Engineer: This site on a bacterial 2OG-Fe dioxygenase mixes aromatic rings and prolines with charged side chains and exposed loop backbone. How can a nanobody cover the greasy parts while satisfying the polar ones?

The target sequence is: MQTLRESPETSYGISFALEKIDSIVLDVFKPFFNNLPLDPYIKGNYRLRRLSRFKLSDNELIHLPHGYLYQSKDYNPVVGGVKRQFAELDEELIALYEFKKLVQEVSHYCKLKPGVEIGVHQIRTTCSPKNYGNPAPEGIHQDGADFVAIFSCDRQNIQGGGTHLYMARREKPVFTKVLYPGELLLVNDRDFFHFTTPIKPLEAGVGTRDVFVLTSPSLLVDFED

The starting nanobody is: QVQLVESGGGLVQAGDSLRVSCAGSGFAFEYYAMGWFRQAPGKEREFVASIFETIFIKYADSVRGRFTISRDNAESMMYLQMNSLKPEDTAVYYCAADFNFPGDFISEEDFDYWGQGTQVTVSS

Predicted starting complex, target first:
Amino acid sequence: MQTLRESPETSYGISFALEKIDSIVLDVFKPFFNNLPLDPYIKGNYRLRRLSRFKLSDNELIHLPHGYLYQSKDYNPVVGGVKRQFAELDEELIALYEFKKLVQEVSHYCKLKPGVEIGVHQIRTTCSPKNYGNPAPEGIHQDGADFVAIFSCDRQNIQGGGTHLYMARREKPVFTKVLYPGELLLVNDRDFFHFTTPIKPLEAGVGTRDVFVLTSPSLLVDFED
Amino acid sequence: QVQLVESGGGLVQAGDSLRVSCAGSGFAFEYYAMGWFRQAPGKEREFVASIFETIFIKYADSVRGRFTISRDNAESMMYLQMNSLKPEDTAVYYCAADFNFPGDFISEEDFDYWGQGTQVTVSS
């Protein structure tokens, strides 16, 4: 059983936690994963994604202006140091009650300060009989945020995709689990490294893994003029 | 400290089988990707096989169908069963390990730790 901690001097009151979010109807999200563009910054055609940033103000979800995703090479040895631009989430997705509820749950469990930016990544990882998919092509890493939340939306025809948490890169994980649809893993990104193992099809055909990954702060930098 | 020690090499005839082993110590073996590479005299070291967990297995085309990689996490051992050996399989076989995924696990650069190697010689 994971232990939640509260720190009055920081924006986080947990080390990590696993929650089942029964109040969110997952089926509403499914159509939006079928229209994701390829991630052009990763070799291979297995990762599709969109990214937007938000804040909560008086229980309202505010969609903030877009920017570049930026991580230092210390956090992302694969594409760190490069400003990356992704398409935004569909407006119809952002308007869903269920989407606002997800952001609110993450904000609540992570005890985010009012007005902090939240980045929301919508990610599909695919696999085929000849090509594994890699949900975490960066390997064992931190994102460079205070908090990371991983919400499992759907798994179709896959095996693998287990999520691991580590206190140090060279130690065994302190948490391992395949996140099933409706599960939310909340992680203090300053205290833990994370990784998700590759996926391959369970049966013949294409497999998919659909998640939202939320970060606070958003890790987006504004567009220059 | 991470250590990898290969064993089981030797001299065999073409068509024979041989099993080489790699003992790992100083790390949480089951959480590492493991691999076999080989180097014939005068050639670059080449990928043979890799395994991550029990289900993510890759083979070089030259050995597919003849070689089988496996691991025993309880004993911290990795194995390479080599069947239908050919003179072209003559090489020093190296065990390799990597903890800092990412993951093709087919390039030398993907692996942080290496053993000293075991000689396999296949005579015609």

Analyst: Every structure and outcome here is computed, and none is measured. Numbering runs sequentially along each chain, without an antibody scheme. Each step changes the nanobody and is compared with the reference, the best design so far.

Engineer: What does Y31V do in CDR1, where the tyrosine rests against target K172 and P173?

Analyst: It is predicted to impair binding. Valine keeps P173 but loses K172, probably because it is too short to lie along the lysine. Binder F99 also leaves target I140, Y166 and R169.

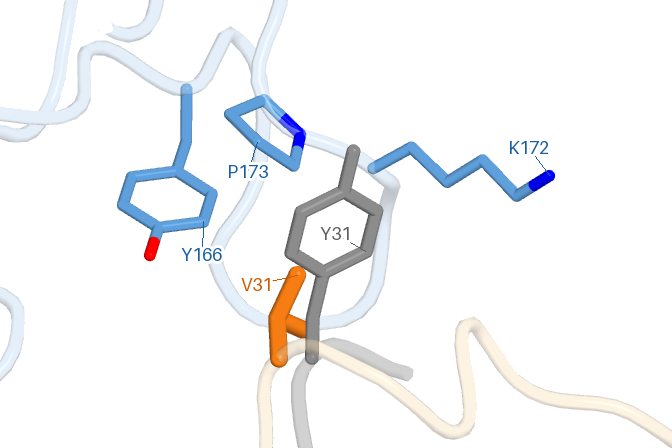
Y31V near target Y166, K172 and P173, with the old side chain gray, the new one orange and target residues blue. In every panel, a dashed line is a polar contact in that particular model; a bond that most other predictions lack is treated as absent in the text.

Engineer: In CDR2, F56 sits against target Y132, P198, I199 and K200. What about F56L?

Analyst: That is a large predicted loss, with no reliable bound arrangement. Leucine is still hydrophobic, so the missing feature may be the flat ring face.

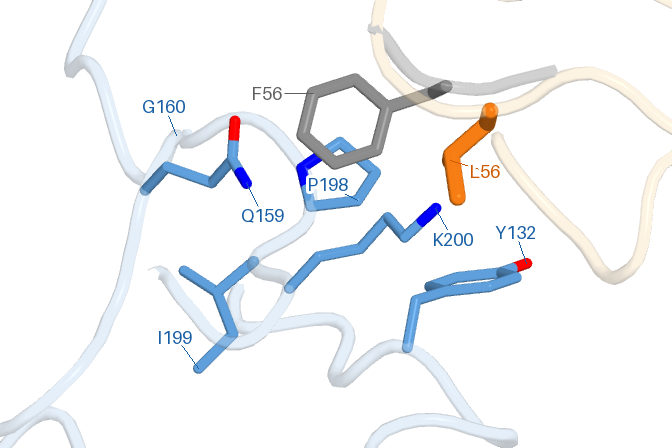
F56L among target Y132, P198, I199 and K200.

Engineer: And F56I, against the same patch?

Analyst: It is predicted to diminish binding sharply, and again the nanobody has no dependable placement. Branching nearer the backbone seems no substitute for a ring.

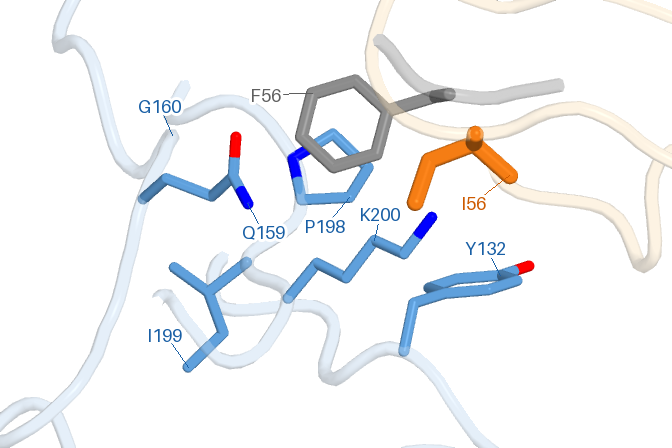
F56I beside target Y132 and P198 through K200.

Engineer: F56Y/F101Y adds a hydroxyl to that ring and to CDR3's F101, which touches target F195 and P198. How does it fare?

Analyst: The pair is predicted to be strongly deleterious, leaving no trustworthy complex. A hydroxyl is costly to bury without a partner, but either tyrosine could be responsible.

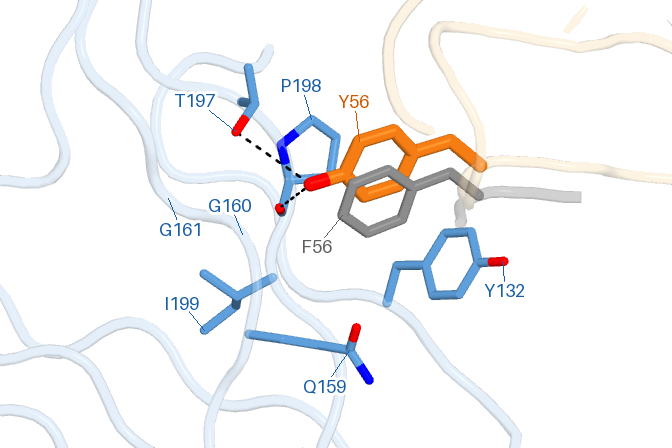
F56Y near target Y132, Q159, G160 and P198.

Engineer: Y32N/F56H replaces a CDR1 tyrosine that grazes target R170, along with the ring on the Y132 patch. What follows?

Analyst: This is expected to hurt, though a bound arrangement survives. N32 has no lasting contact. H56 hydrogen-bonds to the target's P198 backbone and touches P198 and I199, but gives up Y132 and K200. Binder F101 gains target I140, while F99 loses I140, Y166 and R169. A smaller, polar ring may partly fill phenylalanine's role, although the two changes cannot be separated.

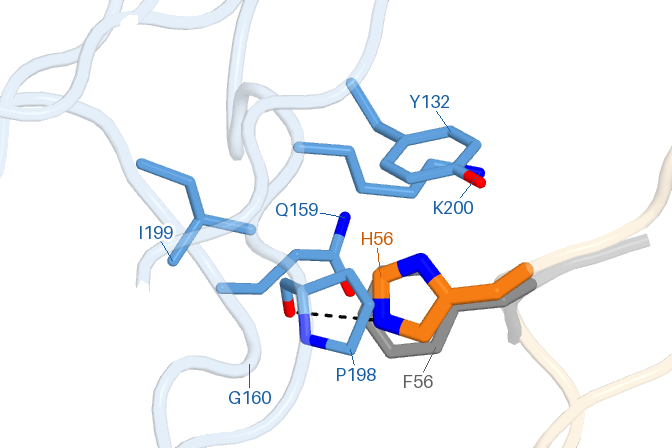
F56H with target Y132, P198, I199 and K200.

Engineer: What about Y31N/F56Y, altering the rings that meet target K172 and P173 and the Y132 patch?

Analyst: It is predicted to impair binding severely, and the docking is too uncertain to read contacts. Both designs containing Y56 behave this way, which suggests a poorly accommodated hydroxyl, but neither tests it alone.

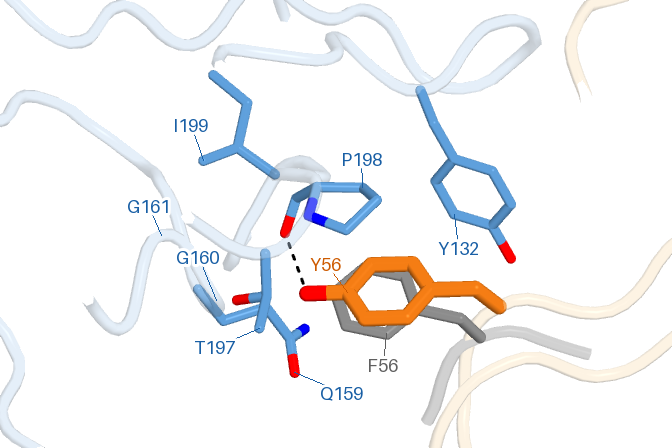
F56Y alongside target Y132, G160, G161 and P198.

Engineer: D112 in CDR3 forms a salt bridge with target R170. What happens with D112W?

Analyst: The result is a predicted loss. Tryptophan only brushes R170, and binder F99 loses target Y166. An indole can stack on arginine, but here it apparently cannot replace the charge pairing.

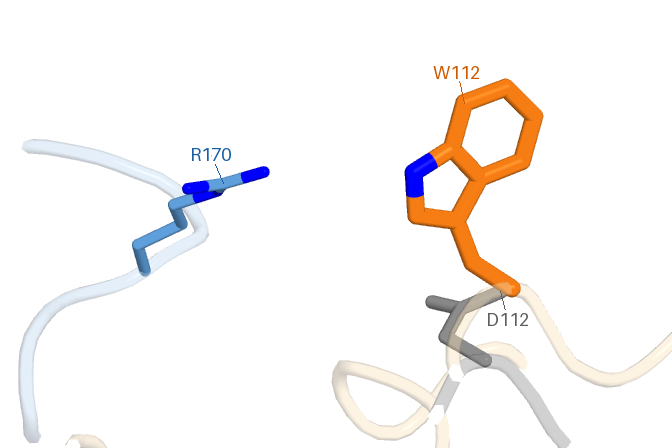
D112W next to target R170.

Engineer: I57 in CDR2 hydrogen-bonds through its backbone to target Y132. What does I57T do?

Analyst: It is predicted to improve binding and joins the reference. The backbone bond stays, binder Y32 gains a hydrogen bond to the target's E171 backbone, and F101 reaches target I140. Threonine keeps the branched shape with less greasy surface, which may suit a position that binds through its main chain. F99 loses target I140, Y166 and R169 here too, so that shift alone probably does not explain the earlier losses.

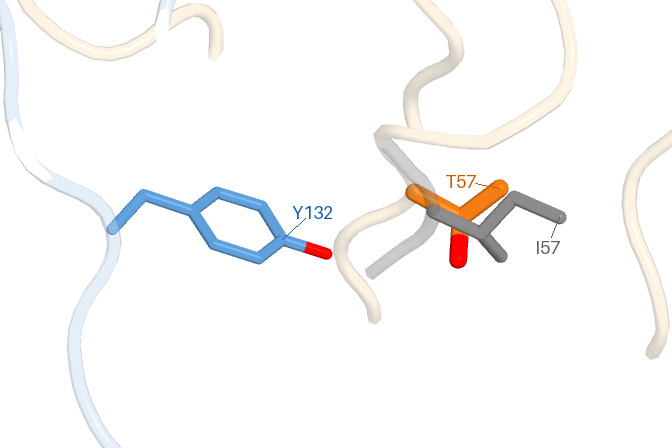
I57T beside target Y132.

Engineer: In A28D/P102R, the CDR1 alanine touches target K172, and the CDR3 proline skims target P137, E138 and G139. What is the verdict?

Analyst: Together they are predicted to boost binding, and both carry forward. D28 still touches K172, where a negative charge plausibly suits the lysine, though no salt bridge appears. R102 lies near the like-charged target R169, and binder G103 loses its backbone bond to target P137. Those look like costs, so the contacts do not readily explain the gain, and neither change can claim it alone.

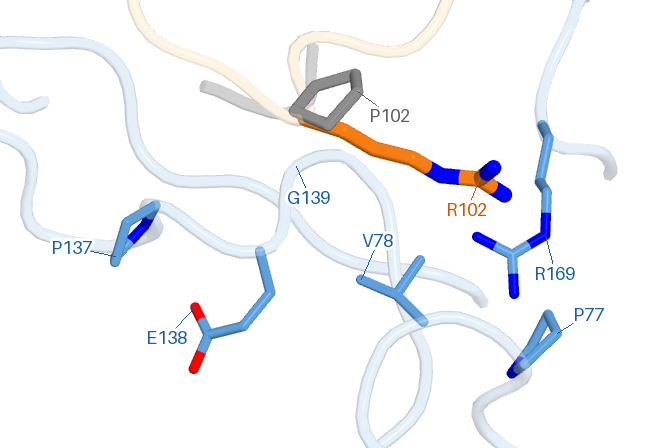
P102R near target P77, P137, E138, G139 and R169.

Engineer: F101 now lies against target I140 and F195, with a backbone bond to G139. How does F101Y do by itself?

Analyst: It is expected to hurt. The ring keeps I140 and F195, but the G139 bond disappears. The hydroxyl finds no evident partner and may nudge the loop aside.

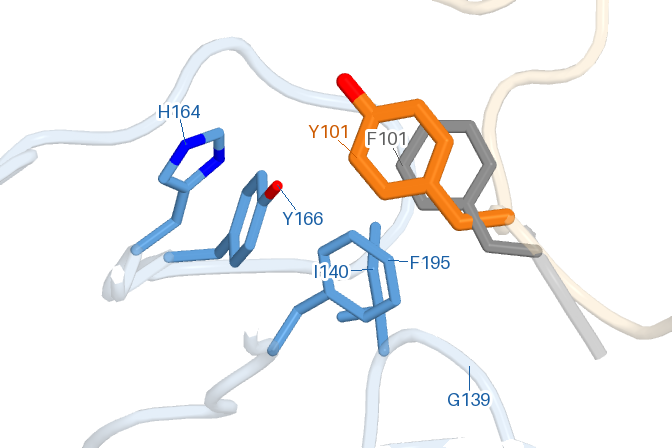
F101Y among target G139, I140, H164, Y166 and F195.

Engineer: What about I106T, at a CDR3 position without persistent target contact?

Analyst: It is predicted to be beneficial and enters the reference. T106 also stays clear of the target, while binder K58 gains contact with target Y132. Any effect is probably indirect, perhaps through the loop's shape or its exposure to water.

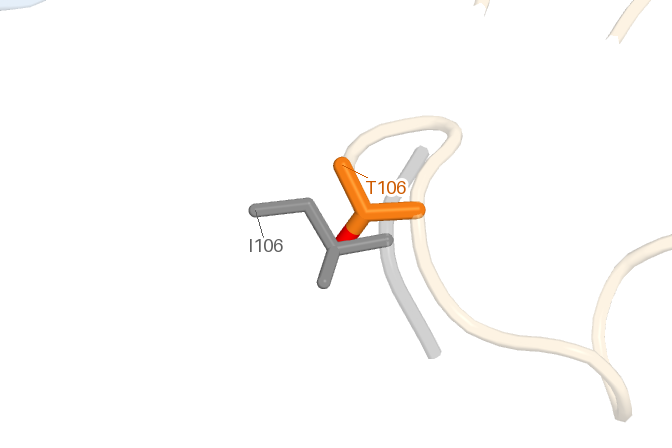
I106T, with no target residue close enough to draw.

Engineer: With T106 in place, F101 still touches target I140 and F195. How does F101Y fare in this setting?

Analyst: Again it is predicted to diminish binding. The ring's partners remain, and binder G103 recovers its backbone bond to target P137. However, binder Y32 loses the hydrogen bonds it makes in the reference to the target's R170 and K172 backbone, and F56 loses target G160. The extra hydroxyl may shift how the whole nanobody sits.

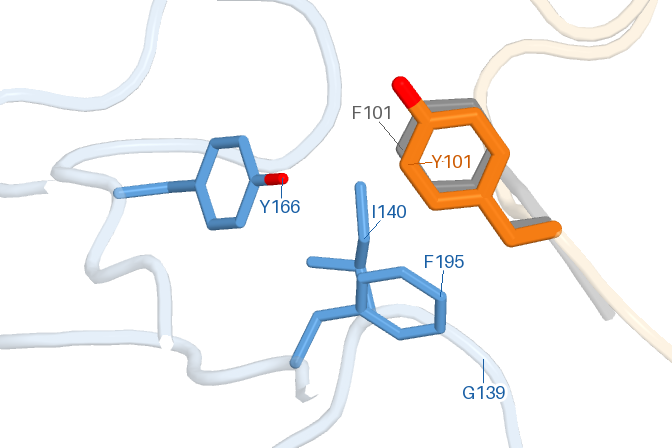
F101Y with target G139, I140, Y166 and F195.

Engineer: And F101W, putting a larger ring against target I140 and F195?

Analyst: That is expected to hurt badly. Tryptophan keeps both and adds target P198, but binder Y32 loses its bond to target K172, F52 leaves target F195, and I55 leaves target Q159. The added bulk seems to cost neighboring loops their fit.

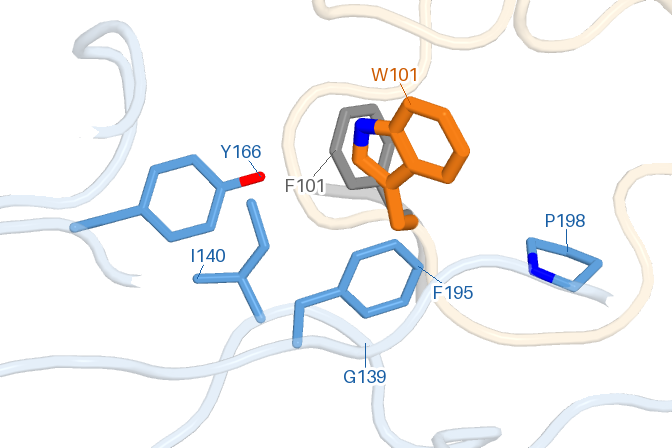
F101W near target I140, Y166, F195 and P198.

Engineer: D98E/D112E lengthens two CDR3 acids. D98 has no stable target contact, and D112 pairs with target R170. What is the effect?

Analyst: The combination is predicted to be deleterious. E98 remains out of contact, E112 keeps the salt bridge, and binder F99 regains target I140, Y166 and R169. Meanwhile binder Y32 loses its bonds to the target's R170 and K172 backbone, and N100 loses its backbone bond to target I140. The added packing may not repay those hydrogen bonds.

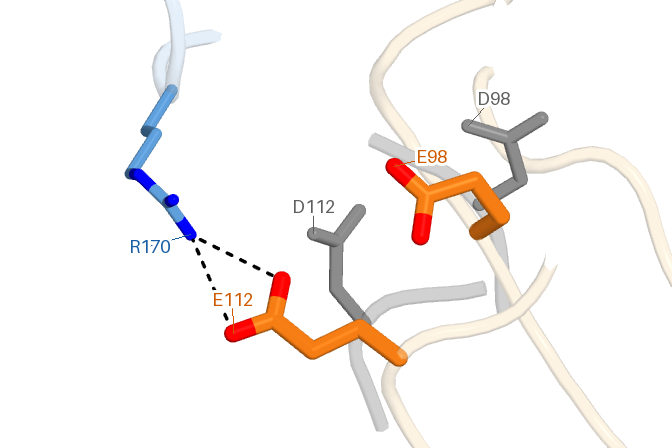
D98E/D112E with target R170.

Engineer: F101Y/S107K changes the ring on target I140 and F195 and a CDR3 serine that makes no regular contact. How does that compare?

Analyst: It brings a large predicted loss. Y101 keeps its partners, and K107 does not engage the target. Binder F99 gains target R169 and Y113 hydrogen-bonds to target R170, but Y32 loses its bonds to the target backbone. Since F101Y alone costs less, the lysine probably adds harm, perhaps because this target surface already carries positive charges.

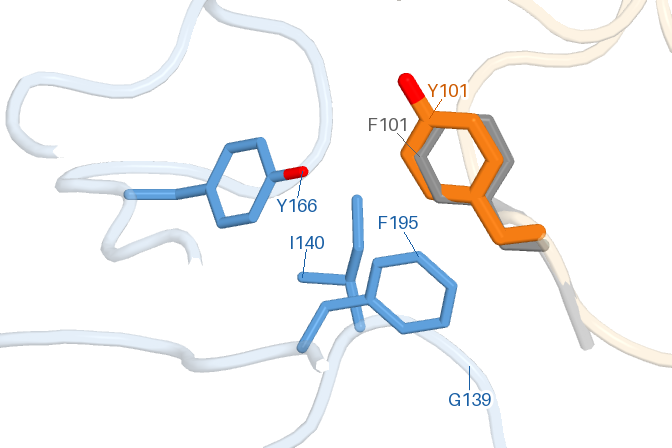
F101Y beside target G139, I140, Y166 and F195.

Engineer: What about F101Y/F111Y, changing that same ring on I140 and F195 along with a CDR3 phenylalanine that stays off the target?

Analyst: This is predicted to impair binding. Y111 makes no lasting contact, and the rest mirrors F101Y alone: the ring keeps its partners, binder G103 bonds to target P137, Y32 loses its bonds to the target backbone, and F56 leaves target G160. Y101 is probably enough to account for it.

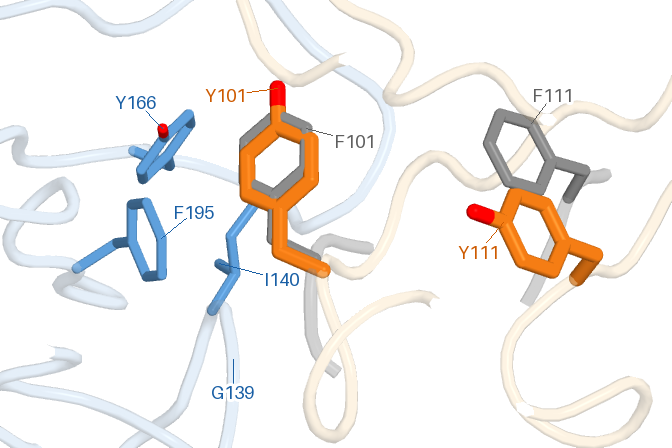
F101Y/F111Y with target G139, I140, Y166 and F195.

Engineer: And D112E by itself, at the salt bridge to target R170?

Analyst: It is expected to hurt. The bridge persists and binder F99 gains target I140, Y166 and E171, yet Y32 again loses its bonds to the target's R170 and K172 backbone. Glutamate offers the same charge at a longer reach, so spacing seems to matter too.

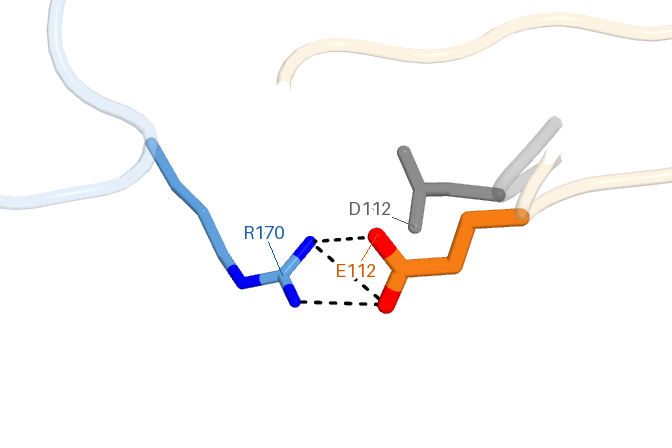
D112E facing target R170.

Engineer: Which design comes out best overall?

Analyst: The one carrying A28D/I57T/P102R/I106T, a large predicted gain over the start, with a confidently modelled interface.

Its sequence is: QVQLVESGGGLVQAGDSLRVSCAGSGFDFEYYAMGWFRQAPGKEREFVASIFETIFTKYADSVRGRFTISRDNAESMMYLQMNSLKPEDTAVYYCAADFNFRGDFTSEEDFDYWGQGTQVTVSS

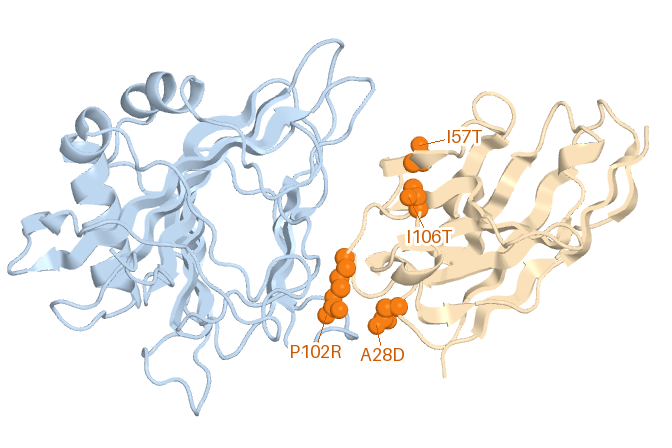
The whole final complex, with the target pale blue, the binder pale orange and side chains that differ from the start as orange spheres.

Engineer: So what does this target want from a binder?

Analyst: The predictions favor phenylalanine at binder position 56, against target Y132 and P198 through K200, and at 101, against target I140 and F195. Binder F52 covers target F195, T197 and P198, while Y31 supplies a ring along target K172 and P173. A short acid at 112 suits target R170.

Hydrogen bonds involving backbone complete the modelled interface: binder Y32 to target R170 and K172, I55 to K200, T57 to Y132, and N100 to I140. Threonine is favored over isoleucine at 57 and 106, and D28 and R102 are supported only as a pair.

The predictions argue against aliphatic replacements at 56, tyrosine or tryptophan at 101, valine at 31, and glutamate or tryptophan at 112. Tyrosine or histidine at 56 and lysine at 107 are suspect, though seen only in combinations. Extra packing is also a poor trade when it comes at the expense of Y32's hydrogen bonds to the target backbone.